Interviewer: The target is a STAS/SEC14 domain-containing protein from Sphingomonas: MSIDAYSINVDPSRHLVDIAVRGLWTVETVSRYRTDIAQVIGTLRAHGCAVGQHLTLLDITGFIVQVQEVTALLAGMAAEPEFATRCAAIVVEAPLLRMQARRVLPHYGVFAERGPALEWLLSDRPAAPE

The starting antibody Fv, numbered sequentially along each chain, is: VH: QVQLVQSGAEVKKPGSSVKVSCKASGYTFTNREIHWVRQAPGQGLEWMGWIALDDGDTQYNEKFKGRVTITADKSTSTAYMELSSLRSEDTAVYYCARQEKGILYWGQGTTVTVSS VL: DIQMTQSPSSLSASVGDRVTITCKASQNINIYLAWYQQKPGKAPKSLISSARYRQSGVPSRFSGSGSGTDFTLTISSLQPEDFATYFCQQYSSFPWTFGQGTKVEIK

Backbone model:
């Protein structure tokens, strides 16, 4: 069975990176993913989106439990300034995993479904009415 | 427009409990976590915990574990923070707050005074 | 817990001065740092999130920088309405923690 380990769709007009991840990853998968995300961030810069200014949708509903080496590499990547995001939403279908995501990723919005996550990311309602 | 409206000021005796309410209004947000933060007079801000309004999931700052209980009524979009076994050092302004896209929406604050 | 240490704890400045406030985290928090302004008797107001993202309605004289453990808030030309207490906050991990504050006073 040939299933892509991830898909990355970019909407430059909205500064949005839409990521879906699937299956069991290897170290090589993380390396390839890192390269592809860096290229997407470069594309966004060409459209006037500075590093750290884009929105991220991260759909992990297709992800299964990863080996420790893979999770460490992904955590390391997420800590790098190059991969910083202004605002992120994570889509996690299972309730226990959503509770865990809230604890590990306090800077992410946590959702059960893609629709509400996208609506939240794309809303034009700023916090500070003046 | 999301607004957080808190209950009024309280004066309490040591050893008693206080329960502060925080009503959220607005329907455009799908992530509805409410955080509680306090500020003692002349001091900084201290995070107490949060509740997710959709499923009641909570997390507490270990400093308050055992004395703080955060609850919610999903039908009224209201969160509650109850602090028990009050001490004079619990005198503070208690805020509810919500983080959306790096922006905090703060309630107006509730002053709790604990004195004999 | 991640400790946030601000410098200075207070400062005196004149209108038009450039003011710099620093915040140091006890461990790497990436860019997940916010800056707040608080005036007496008021709830804090968010100025900057993600270390450098200025909130809507915040004047351009406010800027933030840094990543990892060292962060700076700069007010390029201090105005009368800027005399307040400023706090940093990390939101990289729970518990959320705040700096002790920097009071900016008129000279």
């Amino acid at each position: 069975m040939s299933i892509d380990a991830y898909s990355i769709n970019v909407d430059p007009s909205r500064h949005l990176v839409d990521i879906a991840v699937r299956g069991l990853w290897t170290v090589e998968t993380v390396s390839r993913y890192r390269t592809d995300i860096a290229q997407v961030i470069g594309t966004l810069r060409a459209h006037g989106c500075a590093v750290g200014q884009h929105l991220t949708l991260l759909d992990i509903t297709g992800f299964i439990v990863q080996v420790q080496e893979v999770t460490a590499l992904l955590a390391g990547m997420a800590a790098e300034p190059e991969f910083a995001t202004r605002c992120a939403a994570i889509v996690v279908e299972a309730p226990l995993l959503r509770m865990q995501a809230r604890r590990v990723l306090p800077h992410y919005g946590v959702f059960a479904e893609r629709g509400p996550a996208l609506e939240w990311l794309l809303s034009d309602r700023p916090a500070a009415p003046e | 427009q999301v607004q957080l409206v808190q209950s009024g000021a309280e004066v309490k005796k040591p050893g008693s409990s206080v329960k502060v309410s925080c009503k959220a209004s607005g329907y455009t947000f799908t992530n509805r976590e409410i955080h509680w933060v306090r500020q003692a007079p002349g001091q900084g801000l201290e995070w107490m915990g949060w509740i997710a309004l959709d499923d009641g999931d909570t997390q507490y700052n270990e400093k308050f574990k055992g004395r703080v209980t955060i609850t919610a009524d999903k039908s009224t979009s209201t969160a509650y923070m109850e602090l028990s076994s009050l001490r004079s050092e619990d005198t503070a302004v208690y805020y509810c707050a919500r983080q959306e896209k790096g922006i905090l929406y703060w309630g107006q604050g509730t002053t709790v005074t604990v004195s004999s | 817990d991640i400790q946030m240490t601000q410098s200075p704890s207070s400062l005196s400045a004149s209108v038009g001065d450039r003011v710099t406030i620093t915040c140091k985290a006890s461990q790497n928090i990436n860019i997940y740092l916010a800056w707040y302004q608080q005036k007496p008797g008021k709830a804090p107001k968010s100025l900057i999130s993600s270390a450098r993202y200025r909130q809507s309605g915040v004047p351009s004289r406010f800027s933030g920088s840094g990543s990892g453990t060292d962060f700076t808030l700069t007010i390029s030309s201090l105005q009368p309405e800027d005399f307040a207490t400023y706090f940093c906050q990390q939101y990289s991990s729970f518990p959320w923690t705040f700096g002790q504050g920097t009071k900016v006073e008129i000279k």

Designer: Every structure and outcome here is inferred from computational predictions, not measured.

Interviewer: Would the variant with heavy Asp57Glu and light Tyr91Trp bind better or worse than the starting design?

Designer: Far worse, by prediction, so the start remains our working design. Heavy Asp57 in CDR-H2 forms salt bridges with target Arg102 and Arg103, and light Tyr91 in CDR-L3 rests against target His107. Both replacements are larger and may fit poorly, but the variant cannot be placed reliably enough to tell.

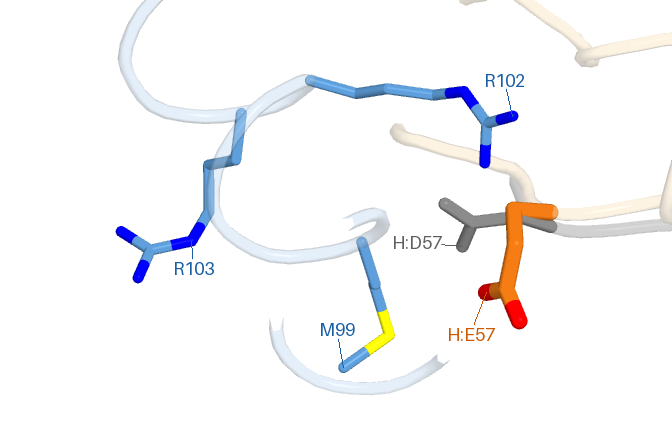
Heavy Asp57Glu with target Met99, Arg102 and Arg103, showing the old side chain in gray, the new in orange and target residues in blue. Here and below, any dashes link polar atoms that lie close in one sampled model; the text goes by what most predictions agree on, which may be fewer bonds.

Interviewer: With heavy Arg32Tyr and heavy Glu100Asp, would the antibody lose its grip?

Designer: No, its predicted grip tightens, and both substitutions enter the working design. In CDR-H1, Arg32 has no stable partner, whereas tyrosine lies against target Trp120 and hydrogen-bonds to target Ser123. The shorter Asp100 in CDR-H3 gives up a hydrogen bond to that tryptophan. The new aromatic contact plausibly outweighs the loss, though neither change is tested alone.

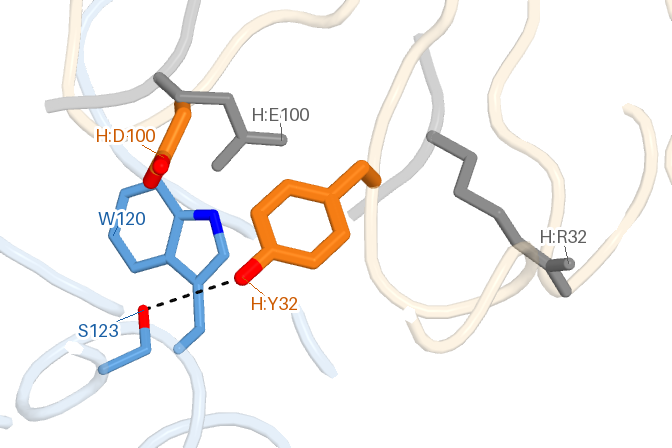
Heavy Arg32Tyr and Glu100Asp with target Trp120 and Ser123.

Interviewer: Characterise the outcome of heavy Ile103Thr with light Phe94Tyr.

Designer: Predicted binding improves, and both are kept. Heavy Thr103 in CDR-H3 just grazes target Arg125, where isoleucine has no lasting contact. Either ring at light 94 in CDR-L3 sits against target Pro106. These small differences don't explain the gain.

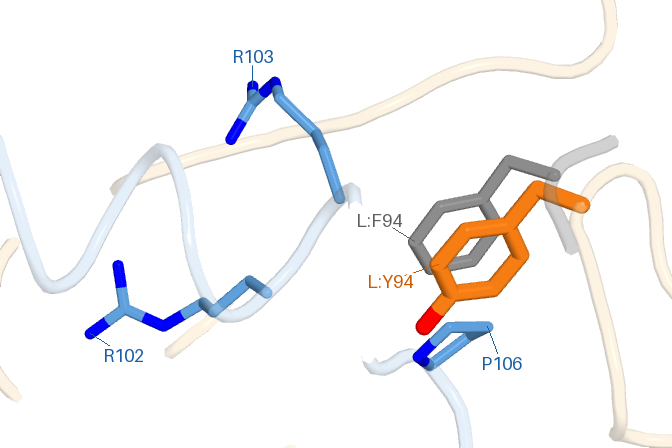
Light Phe94Tyr with target Arg102, Arg103 and Pro106.

Interviewer: Gain, loss or no change from heavy Thr103Lys and light Ser92Glu?

Designer: A predicted loss, so neither stays. The lysine finds no partner, and glutamate in CDR-L3 only skims target Pro106 and His107, as serine does. Elsewhere, light Ser50 and Tyr53 lose interactions with target Arg86, so the cost may be indirect.

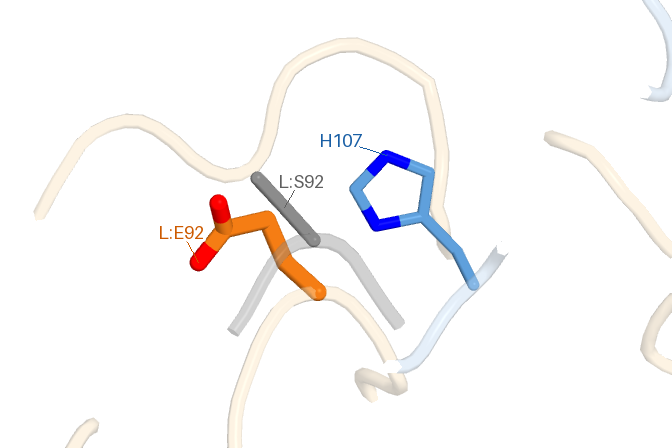
Light Ser92Glu with target His107.

Interviewer: Would heavy Tyr105Trp with light Tyr53Glu bind better or worse than the working design?

Designer: Neither; predicted binding is about the same, and the working design stands. In CDR-H3, tryptophan replaces a contact with target Ala128 with packing and backbone hydrogen bonds around target Pro126. In CDR-L2, glutamate hydrogen-bonds to target Gln53 instead of Arg86. Gains and losses may cancel.

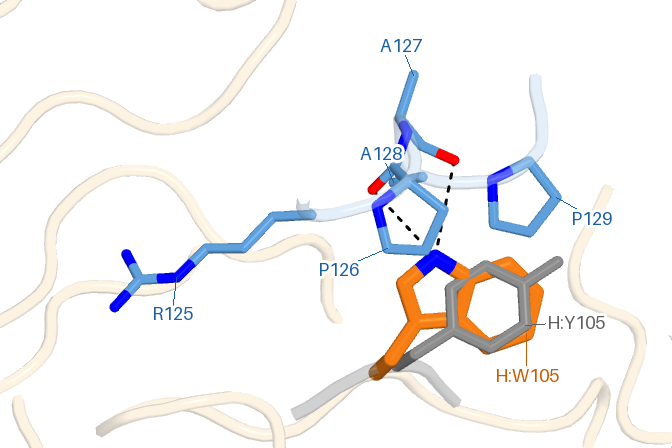
Heavy Tyr105Trp with target Arg125 through Pro129.

Interviewer: Would a variant with heavy Asp57Lys and heavy Gln99Asn lose grip?

Designer: Yes, its modelled grip loosens greatly, and it is dropped. No dependable bound arrangement emerges. Heavy Gln99 in CDR-H3 only brushes target Trp120 beforehand, so I suspect the lysine, which puts a positive charge where an acid pairs with target Arg102 and Arg103.

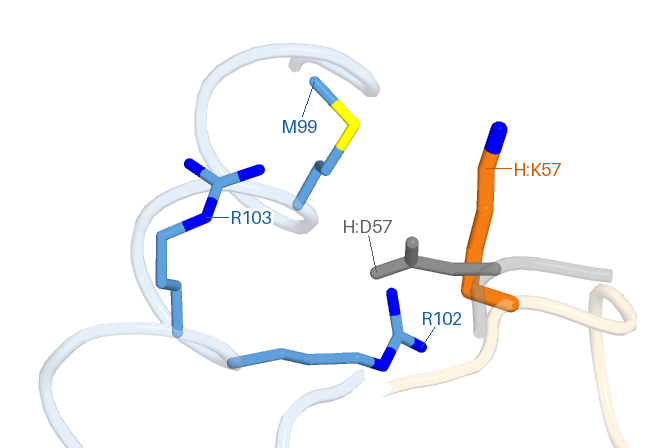
Heavy Asp57Lys with target Met99, Arg102 and Arg103.

Interviewer: How would you characterise light Ser93Asp with light Tyr94Asp?

Designer: Computed binding is essentially unchanged, and neither is adopted. In CDR-L3, position 93 stays at the fringe of target Pro106, and aspartate at 94 still rests on that proline. A ring seems dispensable here, although a new hydrogen bond from the light Ser92 backbone to target His107 may compensate.

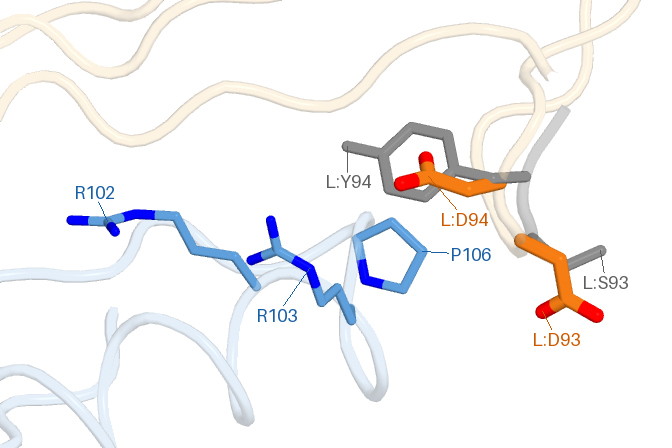
Light Ser93Asp and Tyr94Asp with target Arg102, Arg103 and Pro106.

Interviewer: Gain, loss or no change from heavy Asp55Ala and heavy Asp57Ser?

Designer: A large predicted loss, so both CDR-H2 aspartates stay. Alanine gives up the salt bridge to target Arg102. Serine still touches target Met99 but loses the bridges to target Arg102 and Arg103. This basic patch appears to need opposing charge, and a new bridge from heavy Asp54 to target Arg98 is not enough.

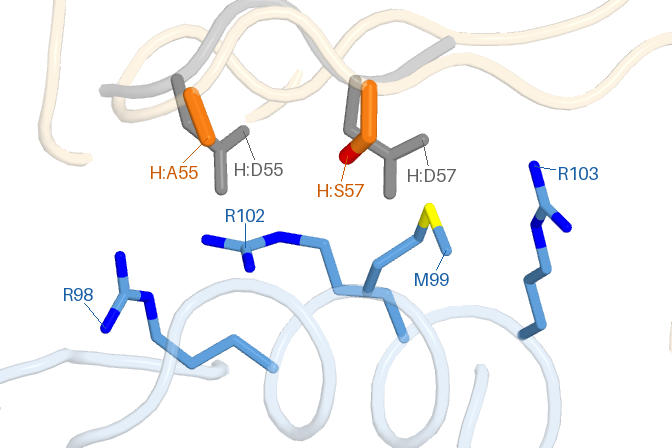
Heavy Asp55Ala and Asp57Ser with target Arg98, Met99, Arg102 and Arg103.

Interviewer: Would heavy Gln99Arg with light Ser92Arg bind better or worse?

Designer: Better, as modelled, and both join the working design. Where glutamine hardly reaches the target, heavy Arg99 hydrogen-bonds to the backbone of target Pro106, His107 and Tyr108. Arginine's length and hydrogen-bond donors suit exposed carbonyls. Light Arg92 also meets target His107 more fully than serine does, so both may contribute.

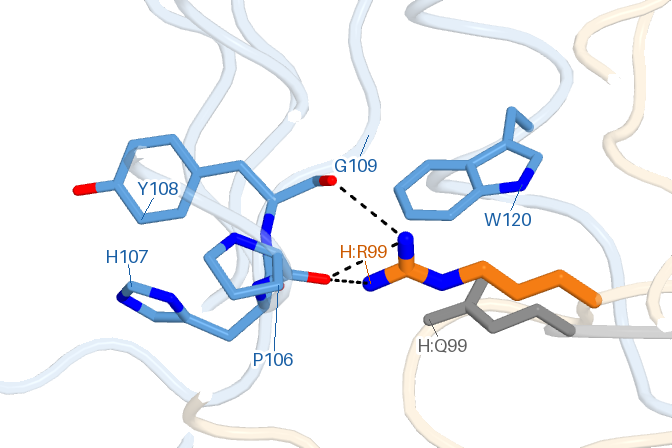
Heavy Gln99Arg with target Pro106, His107, Tyr108, Gly109 and Trp120.

Interviewer: Would light Arg92Tyr with light Tyr94Phe loosen the grip?

Designer: No, the expected grip stays about the same, and the working design is unchanged. Light Tyr92 still leans on target His107, adding a hydrogen bond through its own backbone, and light Phe94 still covers target Pro106. Packing may matter more here than the charge or hydroxyl removed.

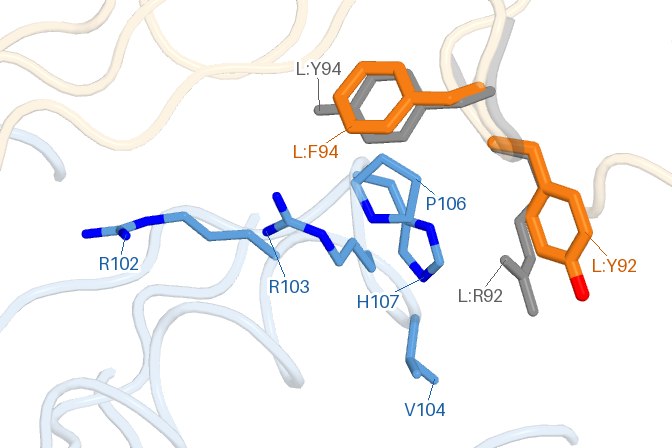
Light Arg92Tyr and Tyr94Phe with target Arg102, Arg103, Val104, Pro106 and His107.

Interviewer: Characterise the outcome of light Ser93Val and light Trp96Leu.

Designer: Predicted binding is impaired, so both are discarded. Valine grazes target Pro106 as serine does, while leucine loses the tryptophan's faint touch on it. Heavy Arg99 also loses its bond to the target His107 backbone, suggesting that this CDR-L3 tryptophan may support neighbouring contacts.

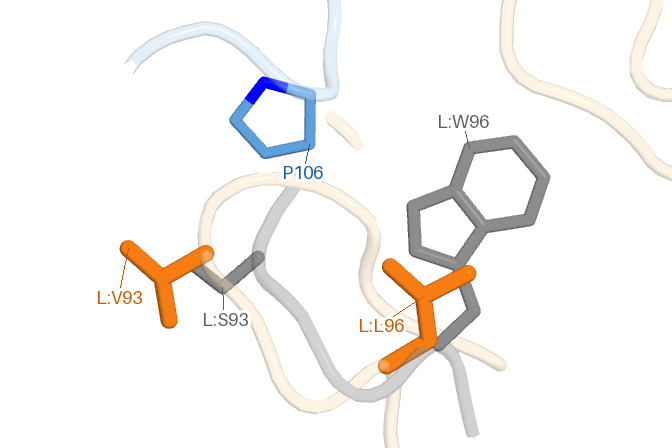
Light Ser93Val and Trp96Leu with target Pro106.

Interviewer: Gain, loss or no change from heavy Asp100Met and light Tyr32Lys?

Designer: A computed loss, and neither is kept. Methionine makes fuller contact with target Arg125, and the CDR-L1 lysine retains tyrosine's contact with target His107 while bonding to the target Thr85 backbone. However, heavy Lys101 loses its hydrogen bond to the target Trp120 backbone, which may outweigh those additions.

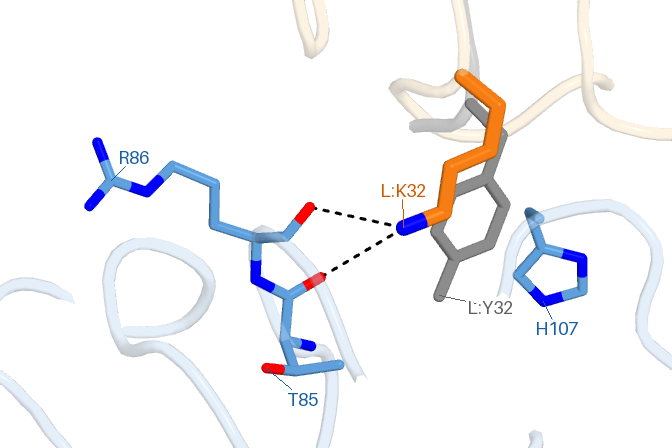
Light Tyr32Lys with target Thr85, Arg86 and His107.

Interviewer: Would heavy Tyr32His with heavy Trp50Phe bind better or worse?

Designer: Worse, by prediction, so the working design holds. Histidine scarcely reaches target Trp120, where tyrosine sits snugly. Phenylalanine in CDR-H2 preserves the contact with target Arg102. That points toward heavy 32, although either smaller ring could be responsible.

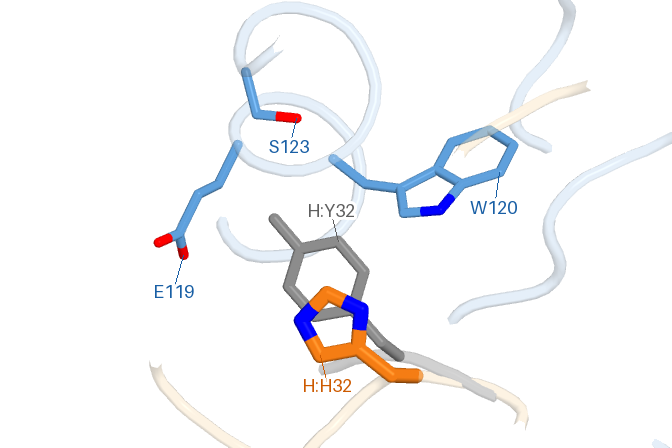
Heavy Tyr32His with target Glu119, Trp120 and Ser123.

Interviewer: With heavy Tyr32Pro and heavy Tyr105Glu, would it lose grip?

Designer: Yes, the predicted grip loosens sharply, and the variant is set aside. Proline loses the contact with target Trp120, the antibody shifts, and heavy Asn31 parts from target Pro116 and Glu119. Heavy 105 has no consistent contact before or after, so the missing ring at heavy 32 or proline's backbone constraint seems the likelier cause.

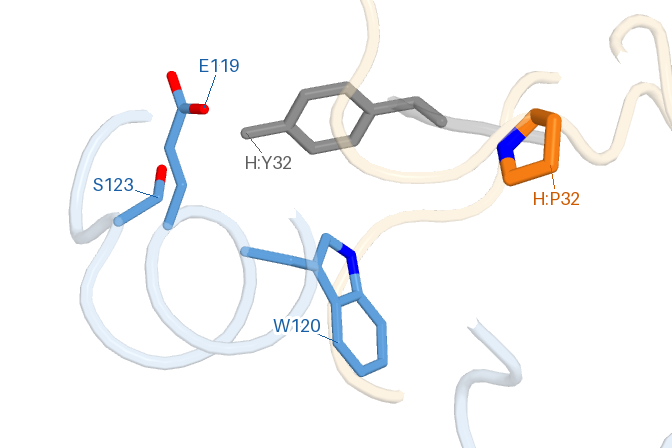
Heavy Tyr32Pro with target Glu119, Trp120 and Ser123.

Interviewer: How would you characterise heavy Tyr32Ile with heavy Asp55Tyr?

Designer: Modelled binding is severely impaired, and neither carries forward. Isoleucine fails to engage target Trp120. Heavy Tyr55 trades salt bridges with target Arg98 and Arg102 for a hydrogen bond to the former and contact with target Met99. The antibody shifts, and heavy Asp57 loses its bridge to target Arg103. Lost packing and lost charge probably both count.

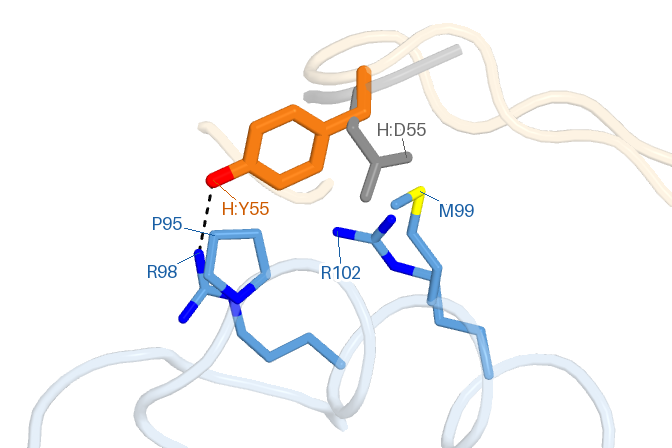
Heavy Asp55Tyr with target Pro95, Arg98, Met99 and Arg102, the old binder overlaid on the new pose.

Interviewer: Gain, loss or no change from heavy Tyr32Phe and heavy Arg99Ile?

Designer: A large predicted loss, so both are rejected. Isoleucine's side chain cannot replace arginine's hydrogen bonds to the target backbone. The antibody repositions, and phenylalanine loses hold of target Trp120 despite its ring. That could reflect the missing hydroxyl, the missing arginine anchor, or both.

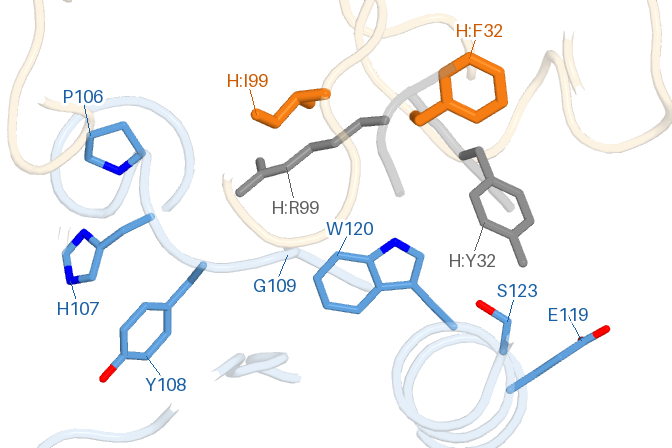
Heavy Tyr32Phe and Arg99Ile with target Pro106 through Gly109, Glu119, Trp120 and Ser123.

Interviewer: Would light Tyr53Asp with light Tyr94Asp bind better or worse?

Designer: Worse, as computed, and neither is retained. Light Asp53 replaces a hydrogen bond to target Arg86 with salt bridges to it and target Arg125. But light Asp94 now only brushes target Pro106, and heavy Lys101 loses its bond to the target Trp120 backbone. The new charge pairs apparently fail to cover those costs.

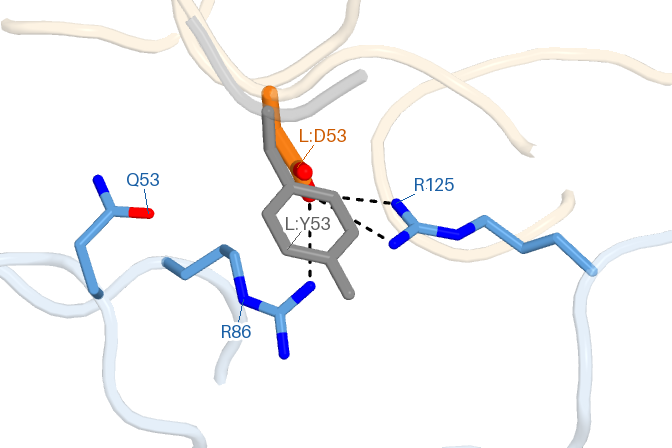
Light Tyr53Asp with target Gln53, Arg86 and Arg125.

Interviewer: Which design comes out best overall?

Designer: The one carrying heavy Arg32Tyr, Gln99Arg, Glu100Asp and Ile103Thr, with light Ser92Arg and Phe94Tyr. It is predicted to bind far better than the start, and its interface is modelled with confidence.

Its sequence is: VH: QVQLVQSGAEVKKPGSSVKVSCKASGYTFTNYEIHWVRQAPGQGLEWMGWIALDDGDTQYNEKFKGRVTITADKSTSTAYMELSSLRSEDTAVYYCARRDKGTLYWGQGTTVTVSS VL: DIQMTQSPSSLSASVGDRVTITCKASQNINIYLAWYQQKPGKAPKSLISSARYRQSGVPSRFSGSGSGTDFTLTISSLQPEDFATYFCQQYRSYPWTFGQGTKVEIK

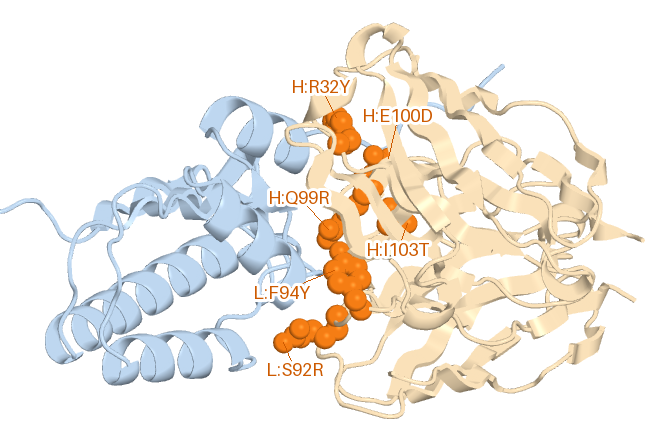
The whole final complex, with the target pale blue, the binder pale orange and side chains that differ from the start as orange spheres.

Interviewer: What does this target want from a binder?

Designer: The predictions favor aspartates at heavy 54, 55 and 57, facing the target's helical patch of Arg98, Arg102 and Arg103, with heavy Trp50 alongside. They favor tyrosine at heavy 32 against target Trp120. They also favor long hydrogen-bond donors in CDR-H3: heavy Arg99 for the backbone of target Pro106 through Tyr108, and heavy Lys101 for that of target Trp120, Leu121 and Ser123.

On the light chain, they favor tyrosines at 32 and 91 against target His107, and at 53 against target Arg86. There is more latitude at light 92, with arginine or tyrosine, and at light 94, with tyrosine or phenylalanine.

Because the substitutions come in pairs, these preferences are inferences. Still, the predictions argue against neutralising or reversing the CDR-H2 acids, replacing heavy Tyr32 or Arg99, shrinking light Trp96, or adding peripheral contacts at the expense of the hydrogen bonds from CDR-H3 to the target backbone.